Q: The target is heat shock protein 15: MDEQRLDKWLWCTRFLKTRSLAHDTIKAGRVSVNGVTAKPAKTVSVGDEIVINQPPYQFIVQVLGIAAQRVSAPLARTLYAETAASLEARESLAETLRLGHSHEDRTAGKLSKRDRRAREAMKRDSWRESP

The starting binder is a nanobody: QVQLVESGGRLVQTGGSLRLSCAASGDTFNINAMGWFRQAPGKEREFVAAIRVIDGDTYYADSVAGRFTISRDNAKNTVALQMNSLKPEDTAIYYCAALKGLSKTDFREYWGQGTQVTVSS

Folding the sequences together gives this model.
């Protein structure tokens, strides 16, 4: 089958620590699939866009693959791609909370995309293991 | 069947450098990511570094960030781990791992046999 229950996908990819927490997060209305708030019975397929709200942050990801079992967290992040806009918004919010001020949208390219992602990946690993 | 073969592990002195290599062979279709994990005697296996195949995005454990660099070699399905400023606590068996799909909805983890790295005082 080309689909998987959303709660299982969130658990297998380690977005949420337990399947029960994944189910509760969906039931609370914190997860959307392709622009529609998901219900507990929702399934996902490769290519779907998933929005996960974990205040103060929001993650917007595209499903790239589905694993039959829970995989190691570092490799699991390769089953989805966070949008550039989502990553930039989270990074900017983190900077804003630290500095208390606005930021500029960059086209100058002073930081490589790889360097930015490395910093964010380290931060994301920490928060994903918390709940 | 995909096979992962690590190479390059050996004895080095503290402060030294070492380059590990991992080659994927056999059924290498649909490999999504490759990476390195390590296990010291009496400890659980821990993540070291990974690279996502589609865009080359890289990830590192805090304990190695800034000292280790994962890269893909010029040949496809081969990754390397450049380890600089080695410390005795880096002593471990280093395992190559890959995330490979049997289909888009059936990704599985595959592991090499490991290569020993020993960092002496």
């Amino acid at each position: 089958m080309d689909e998987q229950r959303l709660d299982k996908w969130l658990w297998c990819t380690r977005f949420l620590k337990t399947r029960s927490l994944a189910h509760d997060t969906i039931k609370a209305g914190r997860v959307s699939v392709n622009g529609v708030t998901a219900k507990p019975a929702k399934t996902v397929s490769v290519g779907d866009e998933i929005v996960i709200n974990q205040p103060p942050y929001q993650f917007i990801v595209q499903v790239l693959g589905i694993a039959a079992q829970r995989v190691s967290a570092p490799l699991a992040r390769t089953l989805y791609a966070e949008t550039a806009a989502s990553l930039e918004a989270r990074e900017s919010l983190a900077e804003t909370l630290r500095l208390g001020h606005s930021h500029e949208d960059r086209t100058a390219g002073k930081l490589s995309k790889r360097d930015r992602r490395a910093r964010e990946a380290m931060k994301r690993d920490s928060w994903r293991e918390s709940p | 069947q995909v096979q992962l073969v690590e190479s390059g592990g050996r004895l080095v002195q503290t402060g030294g450098s070492l380059r590990l290599s991992c080659a994927a062979s056999g059924d290498t279709f649909n490999i999504n990511a490759m990476g390195w994990f390590r296990q010291a005697p009496g400890k659980e296996r821990e993540f070291v570094a990974a690279i996502r195949v589609i865009d080359g995005d890289t990830y590192y454990a805090d304990s190695v960030a800034g000292r280790f660099t994962i890269s893909r070699d010029n040949a496809k399905n081969t990754v390397a781990l450049q380890m600089n400023s080695l410390k005795p606590e880096d002593t471990a068996i280093y395992y190559c791992a890959a995330l490979k799909g049997l289909s888009k909805t059936d990704f599985r983890e595959y592991w090499g046999q490991g290569t020993q790295v020993t960092v002496s005082s």

A: All structures and outcomes here are computed predictions, not measurements.

Q: With each chain numbered sequentially, how does changing the binder's alanine 50 to serine affect complex formation?

A: It is predicted to be disfavoured. The replacement adds a hydroxyl in CDR2, but neither version has a reliable placement on the target, so contacts cannot explain the result.

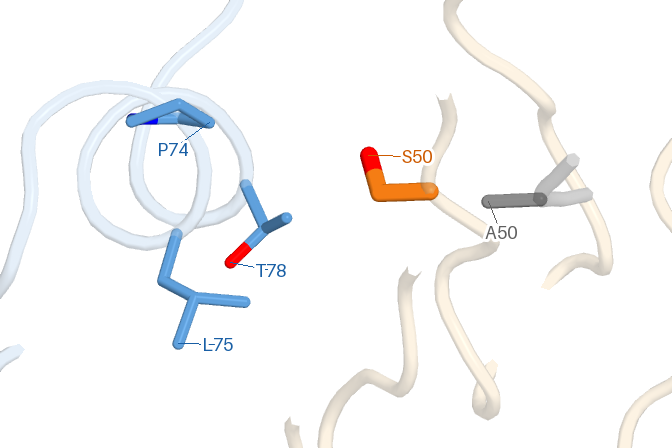
Alanine 50 to serine, with the old side chain gray, the new one orange, and target Pro74, Leu75 and Thr78 blue. Each close-up shows one of several predicted models, with close polar atoms joined by dashes; the text goes by what most predictions agree on, which may be fewer bonds.

Q: Would aspartate 55 to glutamate with tyrosine 59 to lysine bind more weakly or more strongly than the start?

A: More weakly, the prediction says. CDR2 gets a longer acid and trades an aromatic ring for a positive charge, and the binding arrangement stays uncertain.

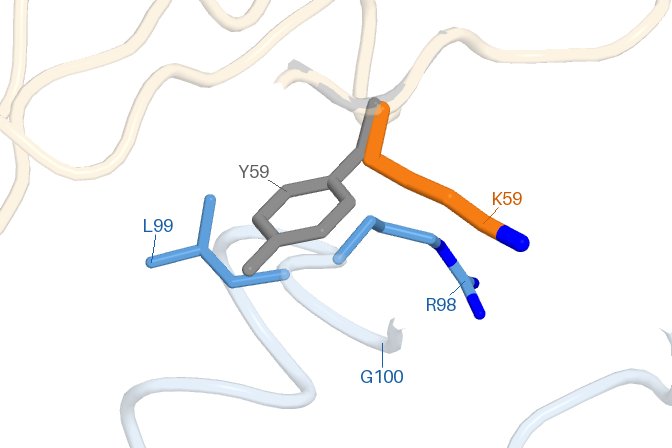
Tyrosine 59 to lysine near target Arg98, Leu99 and Gly100, with the old binder overlaid on the new pose.

Q: Does lysine 104 to serine with glutamate 109 to serine enhance affinity?

A: No, predicted affinity is diminished. Both charged CDR3 side chains become small and neutral, with no dependable interface to interpret.

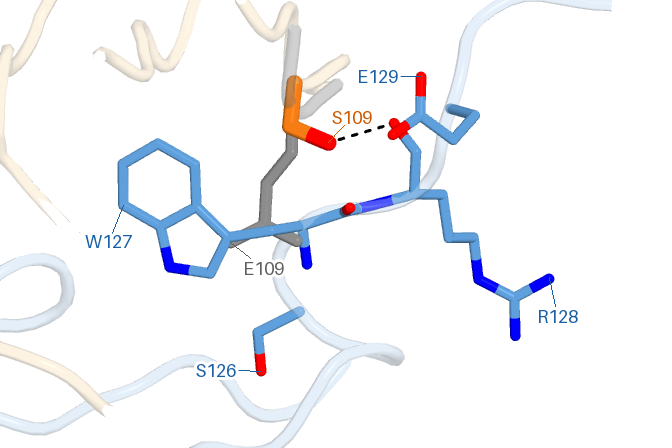
Glutamate 109 to serine near target Ser126 through Glu129, with the old binder overlaid on the new pose.

Q: What do asparagine 32 to glutamine and arginine 52 to lysine do to complex formation?

A: They are predicted to disfavour it. CDR1 keeps an amide and CDR2 a positive charge, but the binder still finds no clear site.

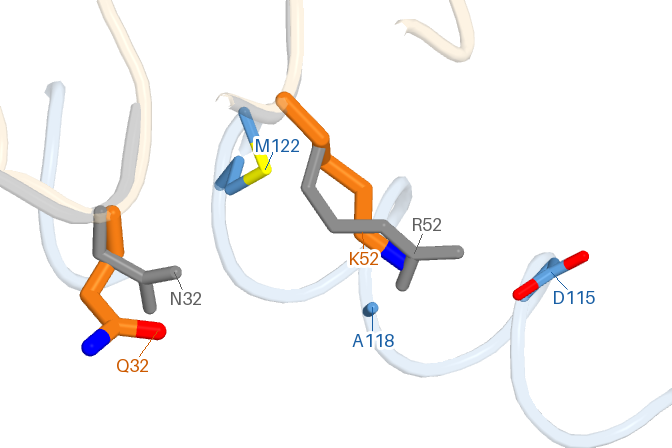
Asparagine 32 to glutamine and arginine 52 to lysine, overlaid near target Asp115, Ala118 and Met122.

Q: Is binding weaker or stronger with arginine 52 to lysine alone?

A: Weaker, as modelled. Neither structure gives trustworthy contacts, though the result suggests that arginine offers something here beyond its charge.

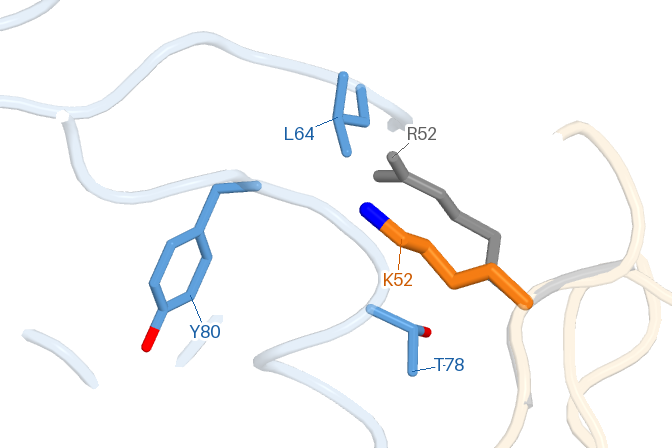
Arginine 52 to lysine, overlaid near target Leu64, Thr78 and Tyr80.

Q: Does alanine 50 to leucine enhance affinity?

A: No, computed affinity falls, and the placement remains unresolved. Both polar and hydrophobic enlargements fare worse, perhaps because space is limited. The starting design remains the current lead.

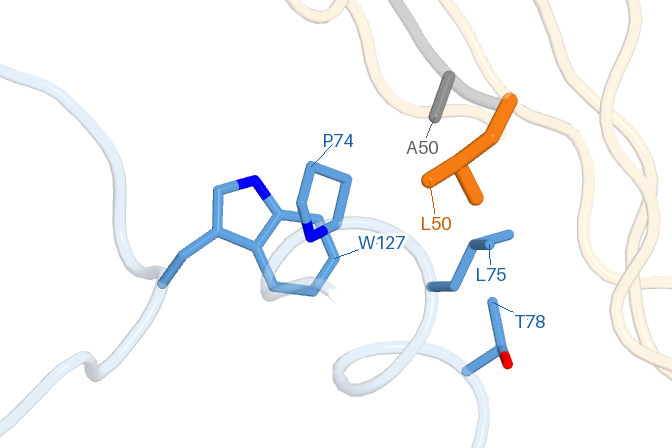
Alanine 50 to leucine, with target Pro74, Leu75, Thr78 and Trp127.

Q: How does aspartate 57 to lysine affect complex formation?

A: It is predicted to be favoured, and this becomes the current lead. A defined complex emerges, in which Lys57 of CDR2 rests against target Glu129 and forms a salt bridge. Reversing the charge plausibly suits that acidic partner.

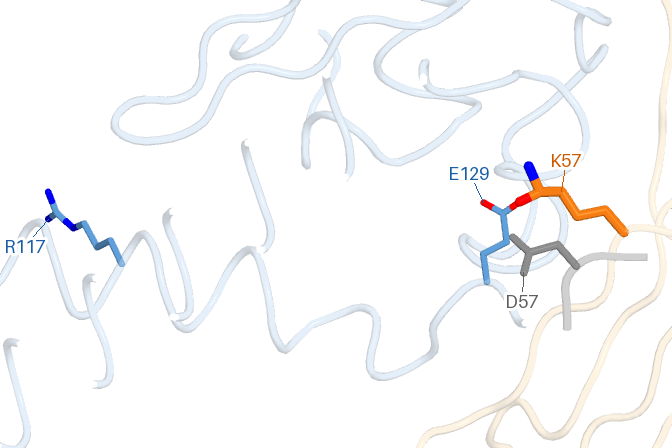
Aspartate 57 to lysine, with target Arg117 and Glu129.

Q: Would lysine 100 to leucine bind more weakly or more strongly than the current lead?

A: Far more weakly, by prediction. Lys100 in CDR3 has no persistent target contact, yet with leucine the complex becomes uncertain. Direct contacts do not explain this.

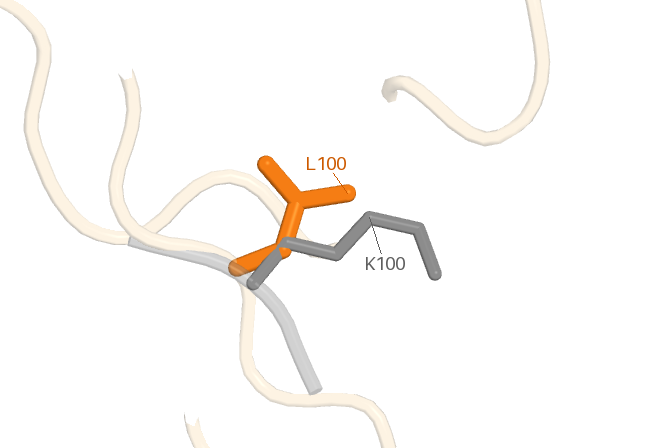
Lysine 100 to leucine, with no target residue close enough to draw.

Q: Does arginine 52 to histidine enhance affinity?

A: No, expected affinity drops sharply. Binder Arg52 lies against target Leu64 and Thr78 and hydrogen bonds to the backbone of Tyr80. Histidine, shorter and mostly neutral, probably cannot match that reach, and no reliable placement survives.

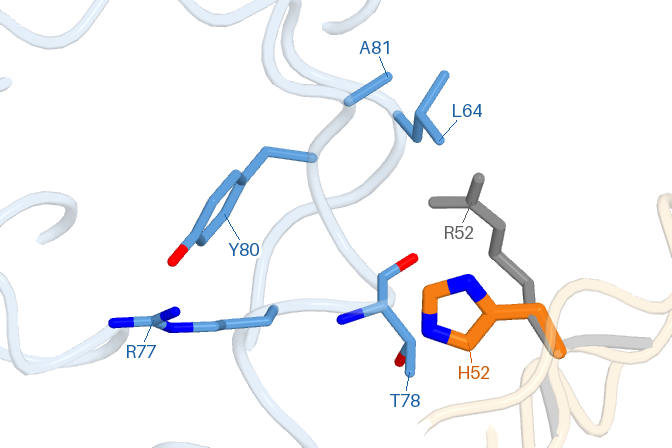
Arginine 52 to histidine, overlaid on the earlier pose near target Leu64, Thr78 and Tyr80.

Q: What does alanine 33 to serine do to complex formation?

A: It is predicted to favour it, so the replacement is carried forward. Ala33 in CDR1 already touches target Thr78; serine keeps that contact and adds a hydrogen bond, a likely benefit for little extra bulk. Framework Phe37 also gains contact with target Pro74.

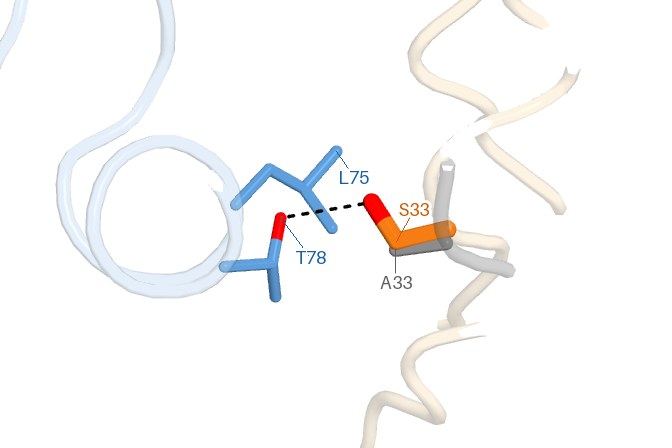
Alanine 33 to serine, with target Leu75 and Thr78.

Q: Is binding weaker or stronger with lysine 104 to arginine?

A: Probably neither; the predictions are roughly equal, and lysine stays. Lys104 in CDR3 touches target Val46 and shares a backbone hydrogen bond with Ile66. Arginine holds no consistent contact, so the contacts leave the tie unexplained.

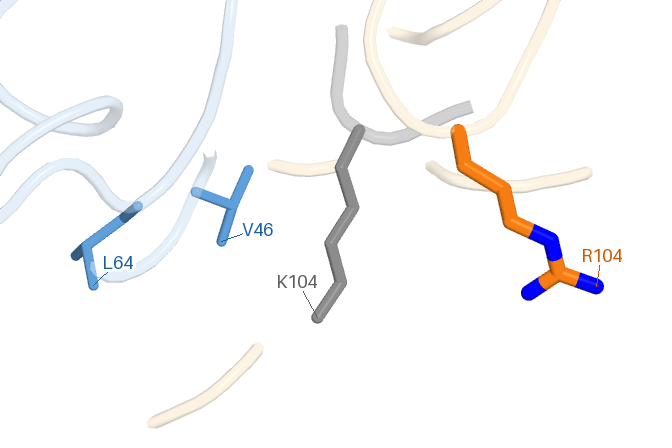
Lysine 104 to arginine, with target Val46 and Leu64.

Q: Does threonine 58 to asparagine with glutamate 109 to tryptophan enhance affinity?

A: No, predicted affinity is greatly diminished. Thr58 in CDR2 pairs its backbone with that of target Ser130. Binder Glu109 lies against target Val71 and Leu75 and hydrogen bonds to the side chain and backbone of Ser72. The variant has no credible placement. Bulky tryptophan cannot accept those bonds as a carboxylate does, a possible cause, but this trial does not separate the replacements.

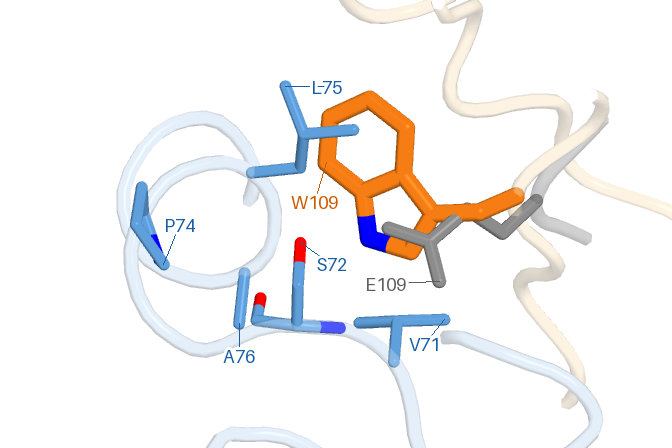
Glutamate 109 to tryptophan, overlaid on the earlier pose near target Val71, Ser72 and Leu75.

Q: How do alanine 98 to glycine and phenylalanine 107 to leucine affect complex formation?

A: It is predicted to be strongly favoured, and both CDR3 replacements join the current lead. Ala98 has no stable contact, while Gly98 just grazes target Leu75. Leu107 keeps phenylalanine's backbone hydrogen bonds to target Ile66 and Ala68 and its packing against Gly65 and Ile66, but touches Ala67 instead of Leu79. Binder Asp106 loses its backbone bond to target Ile66. Smaller residues may let the loop settle better, though neither can be credited alone.

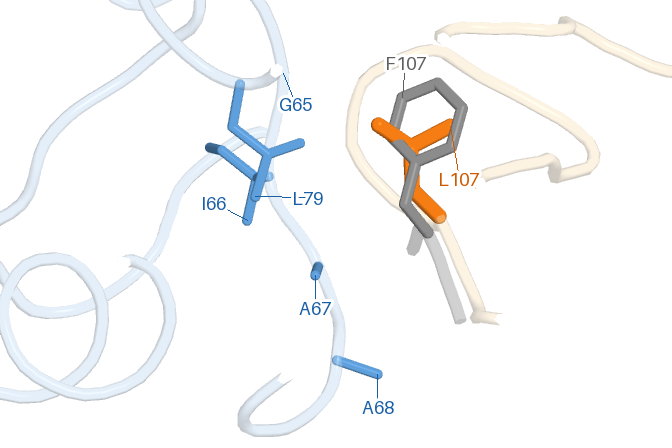
Phenylalanine 107 to leucine, with target Gly65 through Ala68 and Leu79.

Q: Would asparagine 32 to phenylalanine with lysine 100 to leucine bind more weakly or more strongly?

A: More strongly, as modelled, and both are kept. Binder Asn32 hydrogen bonds to target Thr78, whereas Phe32 covers Leu64, Gly65, Thr78 and Leu79, a largely nonpolar patch that should suit a ring. Binder Arg52 gains a hydrogen bond to the backbone of target Thr78 but nears the like-charged Arg77, and binder Leu107 leaves target Gly65.

Position 100 still makes no lasting contact. Leucine there fares badly alone in an earlier design, so its effect may depend on context or be outweighed here.

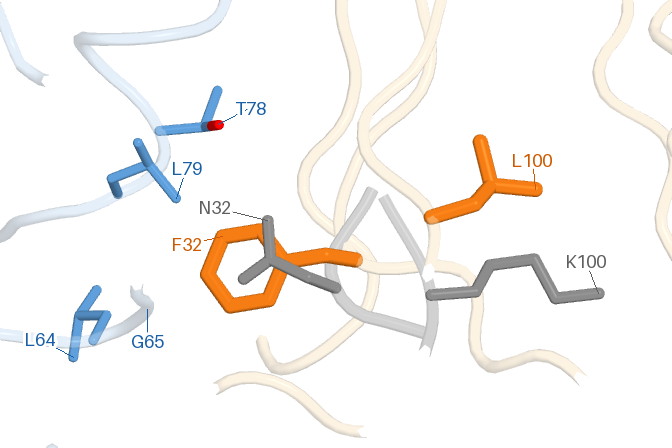
Asparagine 32 to phenylalanine and lysine 100 to leucine, with target Leu64, Gly65, Thr78 and Leu79.

Q: Does lysine 57 to serine enhance affinity?

A: No, predicted affinity is comparable, and lysine stays. Its earlier salt bridge is already absent from the current lead, and neither residue steadily touches the target, which may explain the tolerance. Binder Arg52 moves away from target Arg77, and binder Tyr59 loses contact with target Thr78.

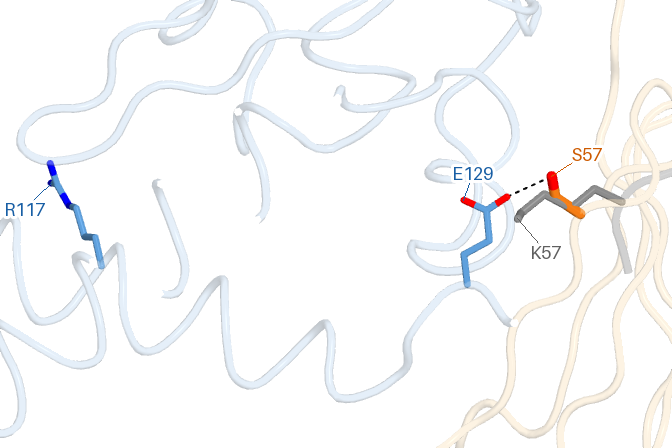
Lysine 57 to serine, with target Arg117 and Glu129.

Q: What do tyrosine 59 to histidine and glutamate 109 to tyrosine do to complex formation?

A: They are predicted to disfavour it strongly. In the current lead, Tyr59 meets target Thr78, while Glu109 hydrogen bonds to target Ser72 and touches Val71 and Leu75. The variant cannot be placed reliably. Losing the carboxylate would fit every trial at 109, but each also changes another position.

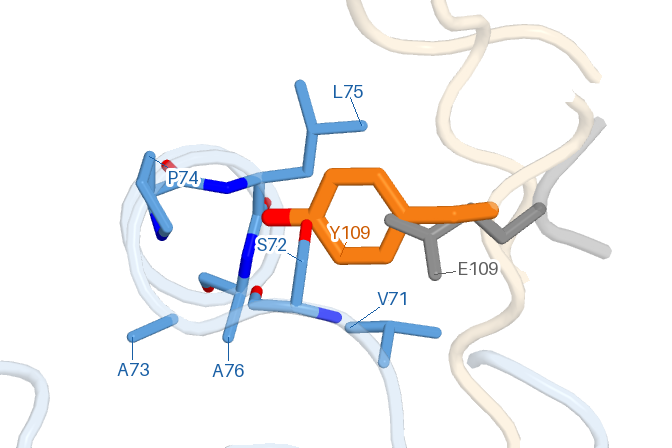
Glutamate 109 to tyrosine, overlaid on the earlier pose near target Val71 through Ala76.

Q: Is binding weaker or stronger with serine 33 to methionine?

A: Much weaker, the prediction says. Binder Ser33 sits against target Thr78 and hydrogen bonds to it, whereas methionine leaves the complex undefined. Since alanine also fits here, crowding seems a likelier cause than the missing hydroxyl alone.

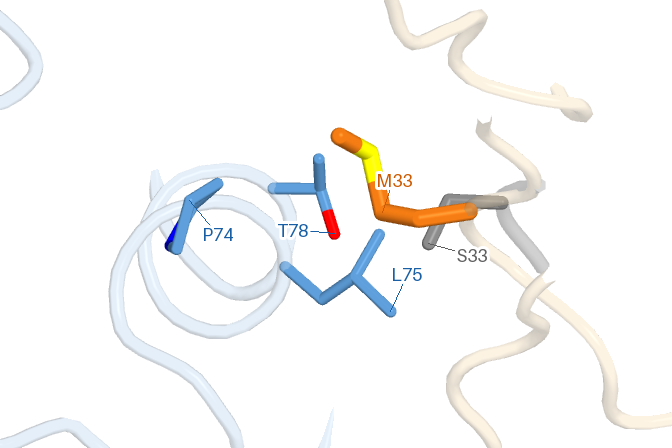
Serine 33 to methionine, overlaid on the earlier pose near target Pro74, Leu75 and Thr78.

Q: Which design is best overall?

A: The one carrying Phe32, Ser33, Lys57, Gly98, Leu100 and Leu107. It has a confidently modelled interface and is predicted to bind far better than the start.

Its sequence is: QVQLVESGGRLVQTGGSLRLSCAASGDTFNIFSMGWFRQAPGKEREFVAAIRVIDGKTYYADSVAGRFTISRDNAKNTVALQMNSLKPEDTAIYYCAGLLGLSKTDLREYWGQGTQVTVSS

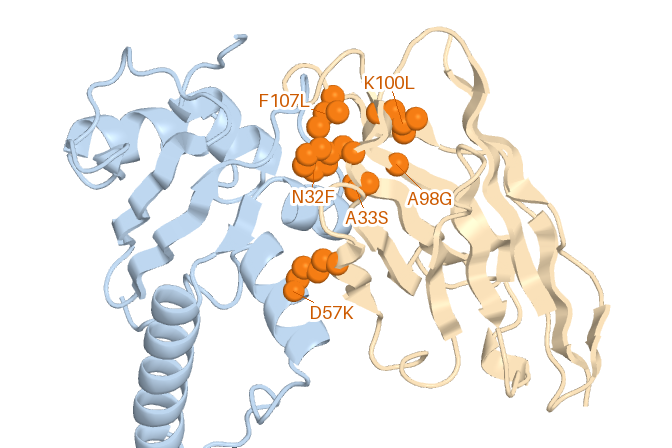
The final complex, with the target pale blue, the binder pale orange and side chains differing from the start as orange spheres.

Q: What does this target want from a binder?

A: The predictions favour nonpolar cover for the target's helical Pro74, Leu75, Thr78 and Leu79 and nearby Leu64. Binder Phe32, Ile54, Tyr59 and Leu99 supply it, along with framework Phe37 and Phe47. They also favour CDR3 backbone pairing with the target's loop, from Lys104 to Ile66 and from Leu107 to Ile66 and Ala68, with the smaller Gly98 and Leu107 preferred as a pair.

The favoured polar residues on the binder are a small serine at 33 for target Thr78, a long arginine at 52 for the target's backbone at Thr78 and Tyr80, and probably glutamate at 109 for target Ser72. The predictions argue against bulk at 33, enlarging Ala50, shortening Arg52 and, less certainly, putting an aromatic ring at 109.